A histidine flanked by arginines marks this site on the target, the phosphohistidine phosphatase SixA, with a stretch of nonpolar residues and a tyrosine nearby. Every structure and binding effect described here is a computed prediction, not a measurement.

Target sequence: MAVTLFIMRHGDAEPAQALKADAVRPLSTMGEHEVLASATWLNDYIQQRGGNGLDWLTVSPYIRAQQTATIVESEVAVSTRDICEDAVPESNPETFVDWFFAMLQTHHMNAKHVMLVSHMPFISYLVATLDKQTPPLLFPTAAMAEIRIDVNAGRAEFVRMIAPSAAE

Starting binder, a 73-residue minibinder: DFERYLEQLVKNISAENLDDEEDFDSIARIIKDAVQKYNVKDLNPIAKMLQDRGFTPEQIEKLLNKVEELIAQ

Co-folded model of the target and the binder:
């Protein structure tokens, strides 16, 4: 069973403020535009393959990730969206991978396209954990790593980084 | 092995990444972990690669000082 996972870094965020927790720091206006460009690309990608959108969208609880996911949903149909507490910046990628494969095998057995919205450095190490041939990657804001998963083999391959806004 | 890994990492760093606090901290941690994993003794090759990518001496010094600080913890 083949699944395409898009690992997406949240869009650019407003600068930190001294008396506010990092978890509530919102997207900047530039971040919103970056995310929309990525979401548009993703919608076109899925439609060209006859897909009906994202089967599963799992998202860090941080506000900038939640806002990113909401913009993705404005452009791409999403069957199921949930919050992953183990997808924060300091999360353990091996713990996430164990949980993620278990979810694919129990709750998302017919999924074709899935997405995680999260943060560096976690997602950098997550790619390297999924595909041992790929080193940890740096993600531009709103960039997506395309990962091809063979669920039955328990194997994953990094295909490419997609960053429609970064080339400017 | 370390050189190949480092080249792929540095290839994707931009000047804007080093000016962003979240990116800067993430980049420094990733470099520090690689240095420790491969038991690297000399950061000058990293500095050279960053210079070749167009980073200023100030950006390179700030980043590698942070890496050394993280190693010393």
């Amino acid at each position: 069973m083949a699944v395409t996972l898009f690992i997406m870094r949240h869009g650019d965020a407003e600068p930190a403020q001294a008396l506010k927790a990092d978890a509530v720091r919102p997207l900047s206006t530039m971040g919103e535009h970056e995310v929309l460009a990525s979401a548009t690309w993703l919608n076109d990608y899925i439609q060209q393959r006859g897909g009906n959108g994202l089967d599963w969208l799992t998202v860090s609880p941080y506000i900038r990730a939640q806002q990113t996911a909401t913009i993705v949903e404005s452009e791409v149909a999403v069957s199921t969206r949930d919050i992953c507490e183990d997808a924060v910046p300091e999360s353990n990628p091996e713990t996430f991978v164990d949980w993620f494969f278990a979810m694919l095998q129990t709750h998302h057995m017919n999924a074709k396209h899935v997405m995680l919205v999260s943060h560096m450095p976690f997602i950098s190490y997550l790619v390297a954990t999924l595909d041992k041939q790929t080193p940890p990657l740096l993600f531009p804001t709103a960039a997506m790593a395309e990962i091809r998963i063979d669920v039955n083999a328990g194997r994953a391959e990094f295909v490419r980084m997609i960053a429609p806004s970064a080339a400017e | 092995d370390f050189e190949r890994y480092l080249e792929q990492l540095v290839k994707n760093i931009s000047a804007e990444n080093l000016d962003d606090e979240e990116d800067f901290d993430s980049i420094a941690r990733i470099i520090k972990d690689a240095v420790q994993k491969y038991n690297v003794k000399d950061l000058n090759p990293i500095a050279k690669m960053l210079q070749d990518r167009g980073f200023t001496p100030e950006q390179i010094e700030k980043l590698l000082n942070k890496v050394e600080e993280l190693i010393a913890q």

Each round makes replacements in the template, the best design so far, and is judged against it.

## Round 1

Problem: Does Ile30Val weaken or strengthen the binder's association with the target?

Solution: It is predicted to weaken it. In the binder's third helix, Ile30 rests against target Pro121 and Tyr125. The variant has no reliable modelled placement, but valine may be too short to fill that space. Ile30 stays.

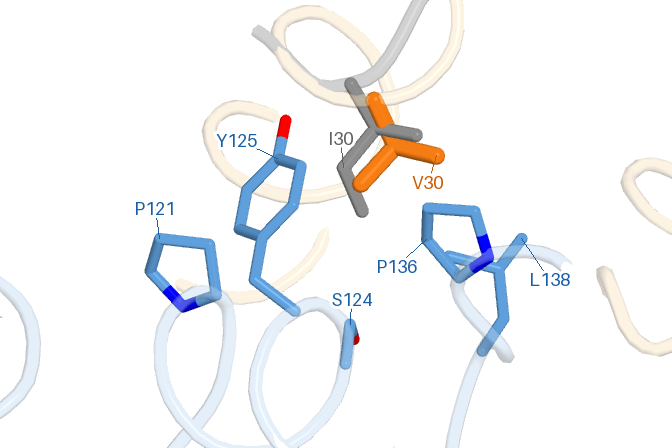
Ile30Val near target Pro121 and Tyr125, with the old side chain gray, the new one orange and target residues blue. Only one of the repeated predictions is pictured each time, with dashes for its possible hydrogen bonds; some don't hold up in repeat predictions, and the text doesn't count them.

## Round 2

Problem: Is Glu21Val + Glu22Trp + Ser26Thr an improvement or a regression in binding?

Solution: A predicted regression, so the template stands. In the third helix, Glu21 grazes target Ala16, Ser26 lies against target Met120 and Pro121, and Glu22 bonds with target His10, Arg25 and Arg64. The variant cannot be placed with confidence. Losing the acid between arginines is a plausible cause, though untested alone.

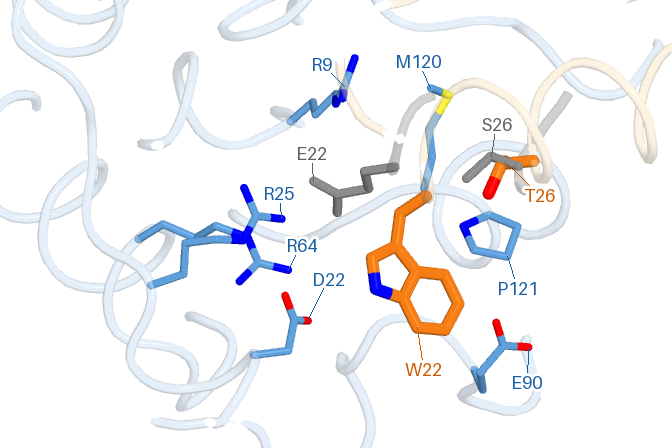
Glu22Trp + Ser26Thr near target Arg25, Arg64, Met120 and Pro121.

## Round 3

Problem: With Asn17Met, does the binder hold the target any differently?

Solution: Yes, its predicted hold is far better. Asn17, in the second helix, has no lasting contact, while methionine brushes target Arg9, Met120 and Phe139. Binder Tyr5 gains a hydrogen bond to the target's Pro136 backbone, and binder Asp20 escapes the like charge of target Asp12, although binder Glu22 loses its bond to target His10. The benefit may come partly from reseating the binder. Met17 is carried forward.

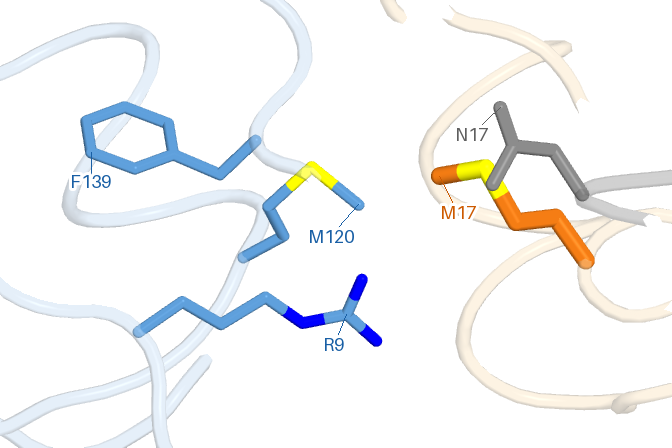
Asn17Met near target Arg9, Met120 and Phe139.

## Round 4

Problem: Does Glu21Pro + Arg29Lys + Ile30Leu weaken or strengthen the association?

Solution: It strengthens it in the prediction, and all three third-helix replacements are kept. Arg29's salt bridge to target Glu90 gives way to Lys29 lying against target Pro121 and Tyr125. Leu30 preserves the Tyr125 contact, and position 21 makes no steady contact either way. Binder Glu22 regains target His10, while binder Leu9 and Ile27 leave target Leu138. No single replacement can claim the gain.

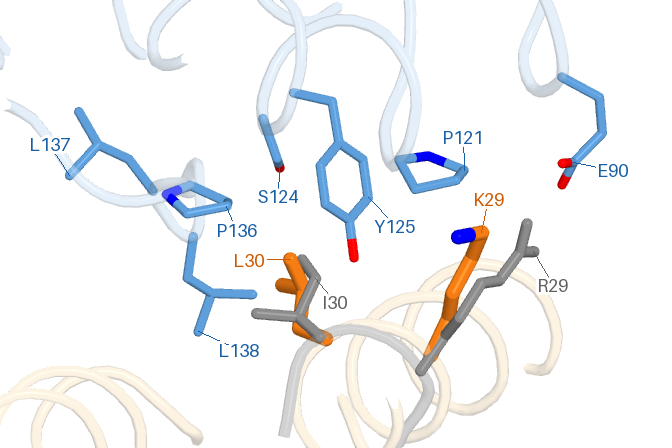
Ile30Leu + Arg29Lys near target Glu90, Pro121 and Tyr125.

## Round 5

Problem: Does Glu3Leu + Ile13Met + Ser26Gly improve on the template or fall behind it?

Solution: It falls behind in predicted binding and is dropped. Position 3, in the first helix, stays off the target. Loop residue Met13 presses on target Leu138 more than isoleucine does, and binder Ile27 returns there, but Gly26 gives up serine's contacts with target Met120 and Pro121. The responsible replacement is unclear.

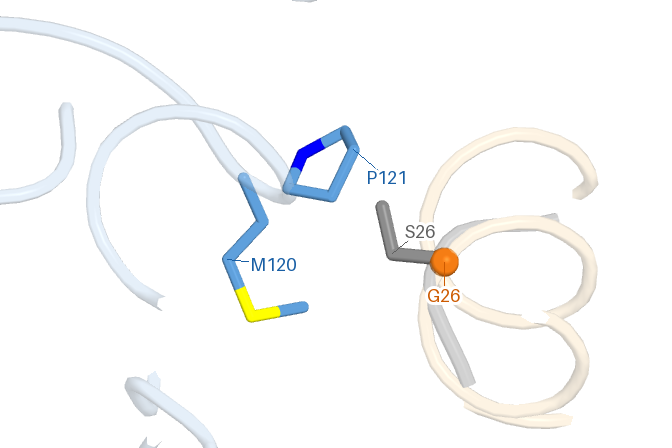
Ser26Gly near target Met120 and Pro121.

## Round 6

Problem: Does swapping in Ile13Lys + Glu22Asp + Asp23Tyr change the binder's hold?

Solution: Yes, the modelled hold is far weaker, and the template stays. Lys13 loses a light touch on target Leu138. Binder Asp22 still pairs with target Arg25 and Arg64, but misses His10 and sits near the target's own Asp22. Tyr23 trades a salt bridge with target Arg9 for contact with Met120 and Leu138. Disturbing both acids probably outweighs the added nonpolar contact.

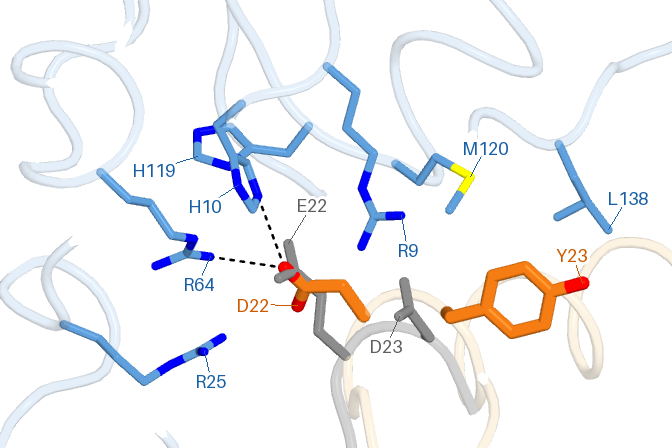
Glu22Asp + Asp23Tyr near target Arg9, His10, Arg25 and Arg64.

## Round 7

Problem: Does Asn12Lys + Ile13Met + Glu68Arg weaken or strengthen the association?

Solution: The prediction is a stronger association, and all three are retained. At the end of the first helix, Lys12 lies against target Leu138, which asparagine only skims. Met13 touches Leu138 lightly, like isoleucine, and position 68, in the fifth helix, stays clear. Lysine's long hydrocarbon stem may help, but its effect is not isolated.

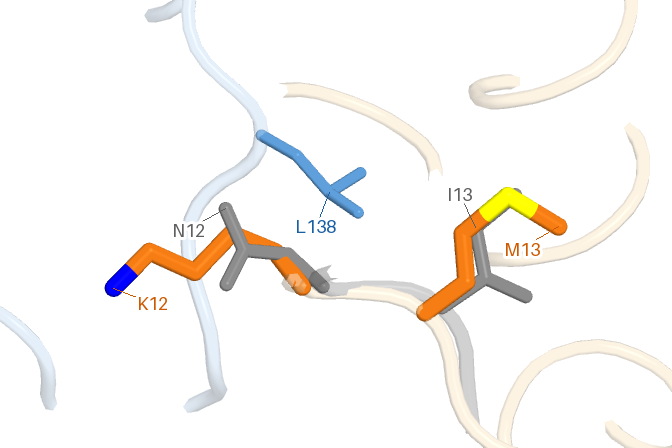
Asn12Lys + Ile13Met near target Leu138.

## Round 8

Problem: For binding, is Arg4Glu an improvement or a regression?

Solution: Neither; it is predicted to perform on par. Neither side chain at this first-helix position engages the target, which probably explains why reversing the charge matters little. Arg4 stays.

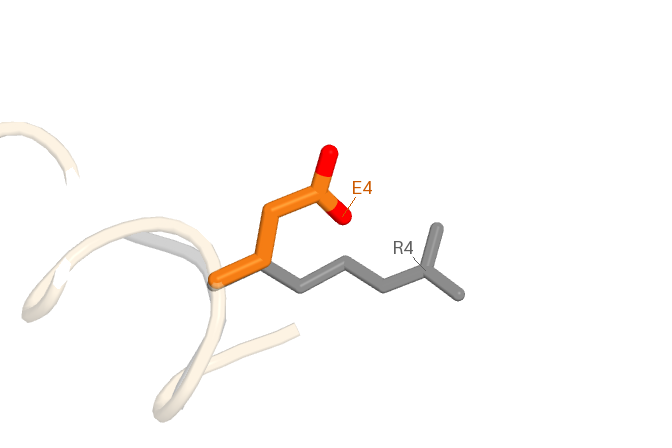
Arg4Glu, with no target residue close enough to be drawn.

## Round 9

Problem: With Ser26Gly alone, does the binder hold on any differently?

Solution: Yes, it is predicted to hold on better, and Gly26 joins the template. Glycine only grazes target Met120 and Pro121, where serine sits against them. Binder Pro21 now meets target Ala16 and Arg25, and binder Asp20 takes over the Arg25 salt bridge from Glu22. Removing the side chain may let the helix settle differently. Round 5's setback therefore seems to reflect its other replacements or its different template.

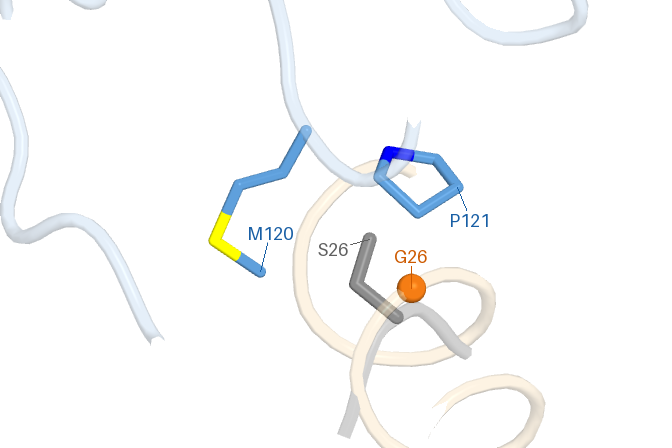
Ser26Gly beside target Met120 and Pro121.

## Round 10

Problem: Does Tyr5Arg + Pro21Tyr + Glu22Asp weaken or strengthen the association?

Solution: It greatly weakens the predicted association and is discarded. In the template, Tyr5 lies on target Pro135 and Pro136, and Pro21 on Ala16 and Arg25. Glu22 bridges target Arg9 and Arg64 and hydrogen-bonds to His10, His119 and the Met120 backbone. The variant yields no dependable pose. Aspartate may be too short for that network, but the other replacements could also contribute.

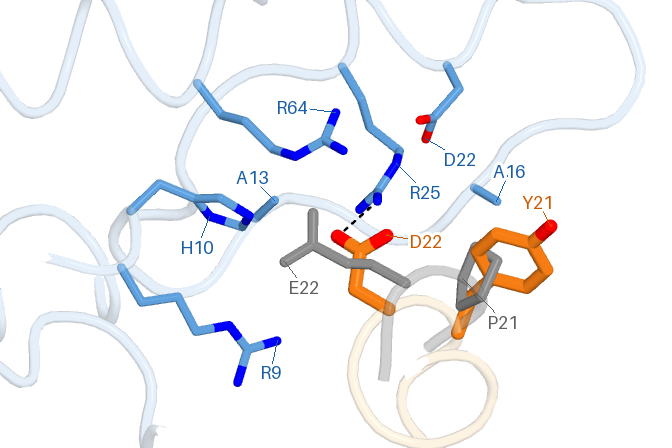
Glu22Asp + Pro21Tyr near target Arg9, His10, Ala16, Arg25 and Arg64.

## Round 11

Problem: Is Met17Arg + Pro21Ser + Lys29Asn a step forward or back for binding?

Solution: A large predicted step back, so none is kept. Met17 by now rests on target Leu138; arginine instead pairs with target Asp12 but approaches the positive Arg9. Ser21 only skims target Ala16 and Arg25. Asn29 keeps a backbone hydrogen bond to target Tyr125 but loses lysine's contact with that ring and Pro121. Lost packing and charge repulsion may both contribute.

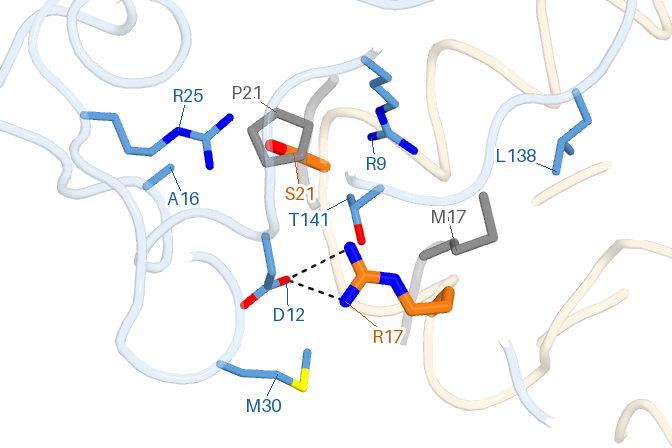
Met17Arg + Pro21Ser near target Arg9, Asp12, Ala16, Arg25 and Leu138.

## Round 12

Problem: Does Pro57Ser alter the binder's hold?

Solution: Not really; the computed hold is about the same. Both residues at this fifth-helix position lack steady target contact. The template keeps Pro57.

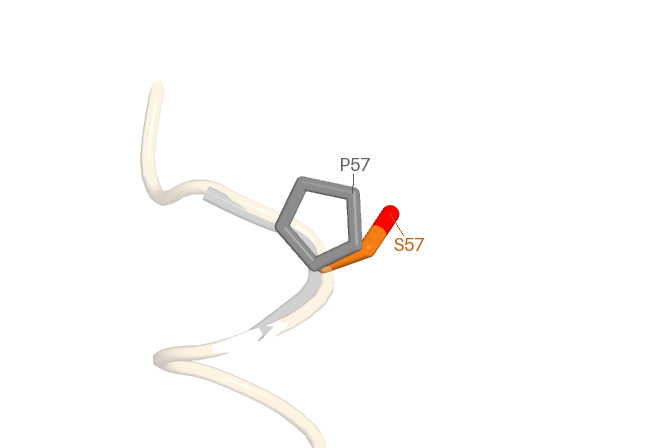
Pro57Ser, with no target residue near enough to show.

## Round 13

Problem: Does Asp23Glu weaken or strengthen the association?

Solution: It is predicted to weaken it greatly, so Asp23 remains. This third-helix aspartate forms a salt bridge with target Arg9, and the variant has no trustworthy placement. Since charge is unchanged, glutamate's extra length probably fits poorly.

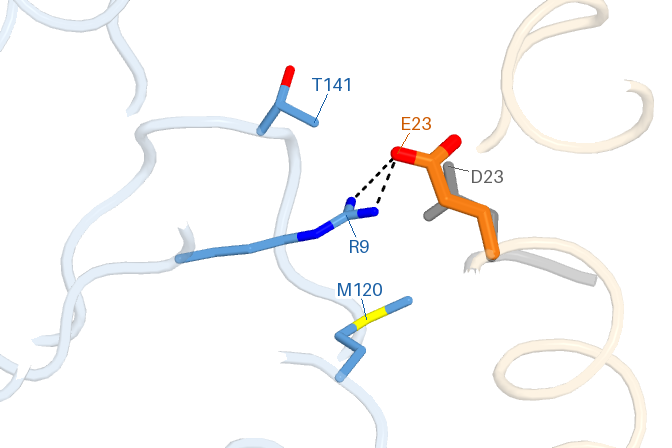
Asp23Glu near target Arg9, Met120 and Thr141.

## Round 14

Problem: In binding terms, is Asp33Leu an improvement or a regression?

Solution: A large predicted regression, and Asp33 stays. This third-helix aspartate hydrogen-bonds to target Tyr125, whereas leucine can only lean on it. Binder Asp20 and Pro21 also lose target Arg25, and Pro21 leaves Ala16. Despite new contacts from binder Glu22 and Leu30, the hydrogen bond seems important for positioning the helix.

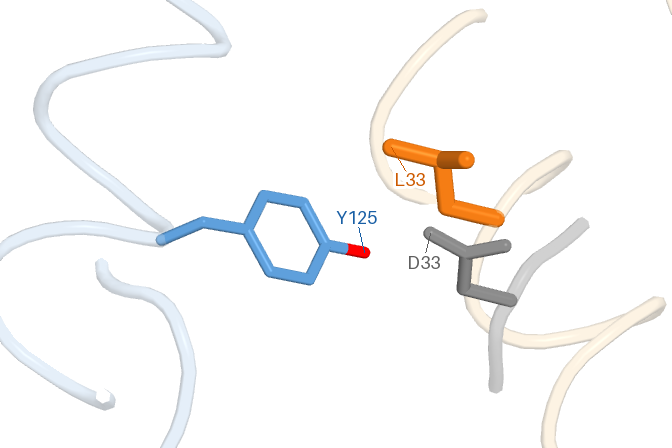
Asp33Leu beside target Tyr125.

## Round 15

Problem: With Tyr5Phe swapped in, does the binder hold on any differently?

Solution: Yes, it is predicted to lose much of its hold, and Tyr5 stays. In the first helix, tyrosine lies against target Pro135 and Pro136 and hydrogen-bonds to the Pro136 backbone. Phenylalanine loses that bond and only brushes the prolines, suggesting that the hydroxyl anchors the ring.

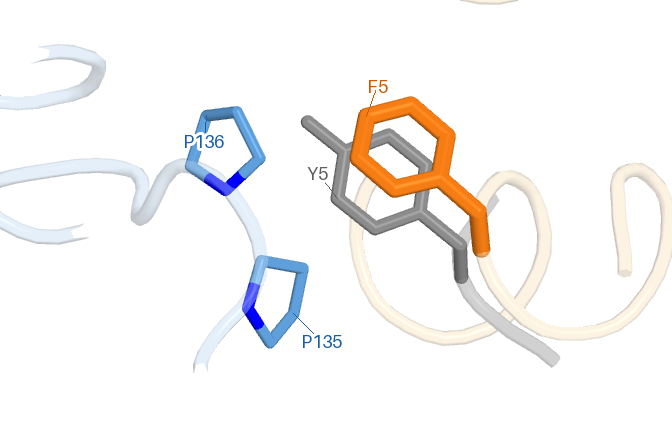
Tyr5Phe near target Pro135 and Pro136.

## What the target wants

The best design comes from round 9 and is predicted to bind far better than the start, with a confidently modelled interface. It carries Asn12Lys + Ile13Met + Asn17Met + Glu21Pro + Ser26Gly + Arg29Lys + Ile30Leu + Glu68Arg.

Final sequence: DFERYLEQLVKKMSAEMLDDPEDFDGIAKLIKDAVQKYNVKDLNPIAKMLQDRGFTPEQIEKLLNKVRELIAQ

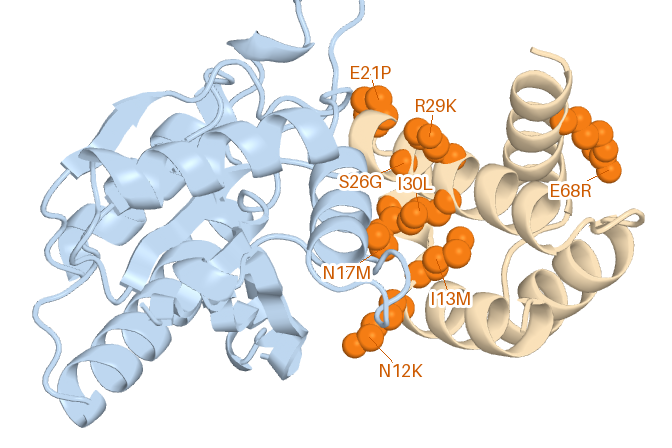
The final complex, target pale blue and binder pale orange, with side chains that differ from the start as orange spheres.

The predictions favor acids of the appropriate length at the target's histidine and arginine cluster: binder Glu22 reaching His10, His119, Arg9 and Arg64, and Asp23 pairing with Arg9. Nearby, binder Asp20 and Pro21 meet target Arg25, apparently helped by glycine at binder position 26.

They also favor hydrogen bonds alongside nonpolar contact. Binder Tyr5 grips target Pro135 and Pro136, while binder Lys29, Leu30 and Asp33 surround target Tyr125. Binder Leu9, Lys12, Met17 and Ile27 cover target Leu138 with hydrocarbon.

The predictions argue against lengthening binder Asp23, shortening position 30 to valine, or removing the hydrogen-bonding groups at positions 5 and 33. Replacing Glu22 or putting arginine at position 17 also looks unfavorable, though both are tested only in combination.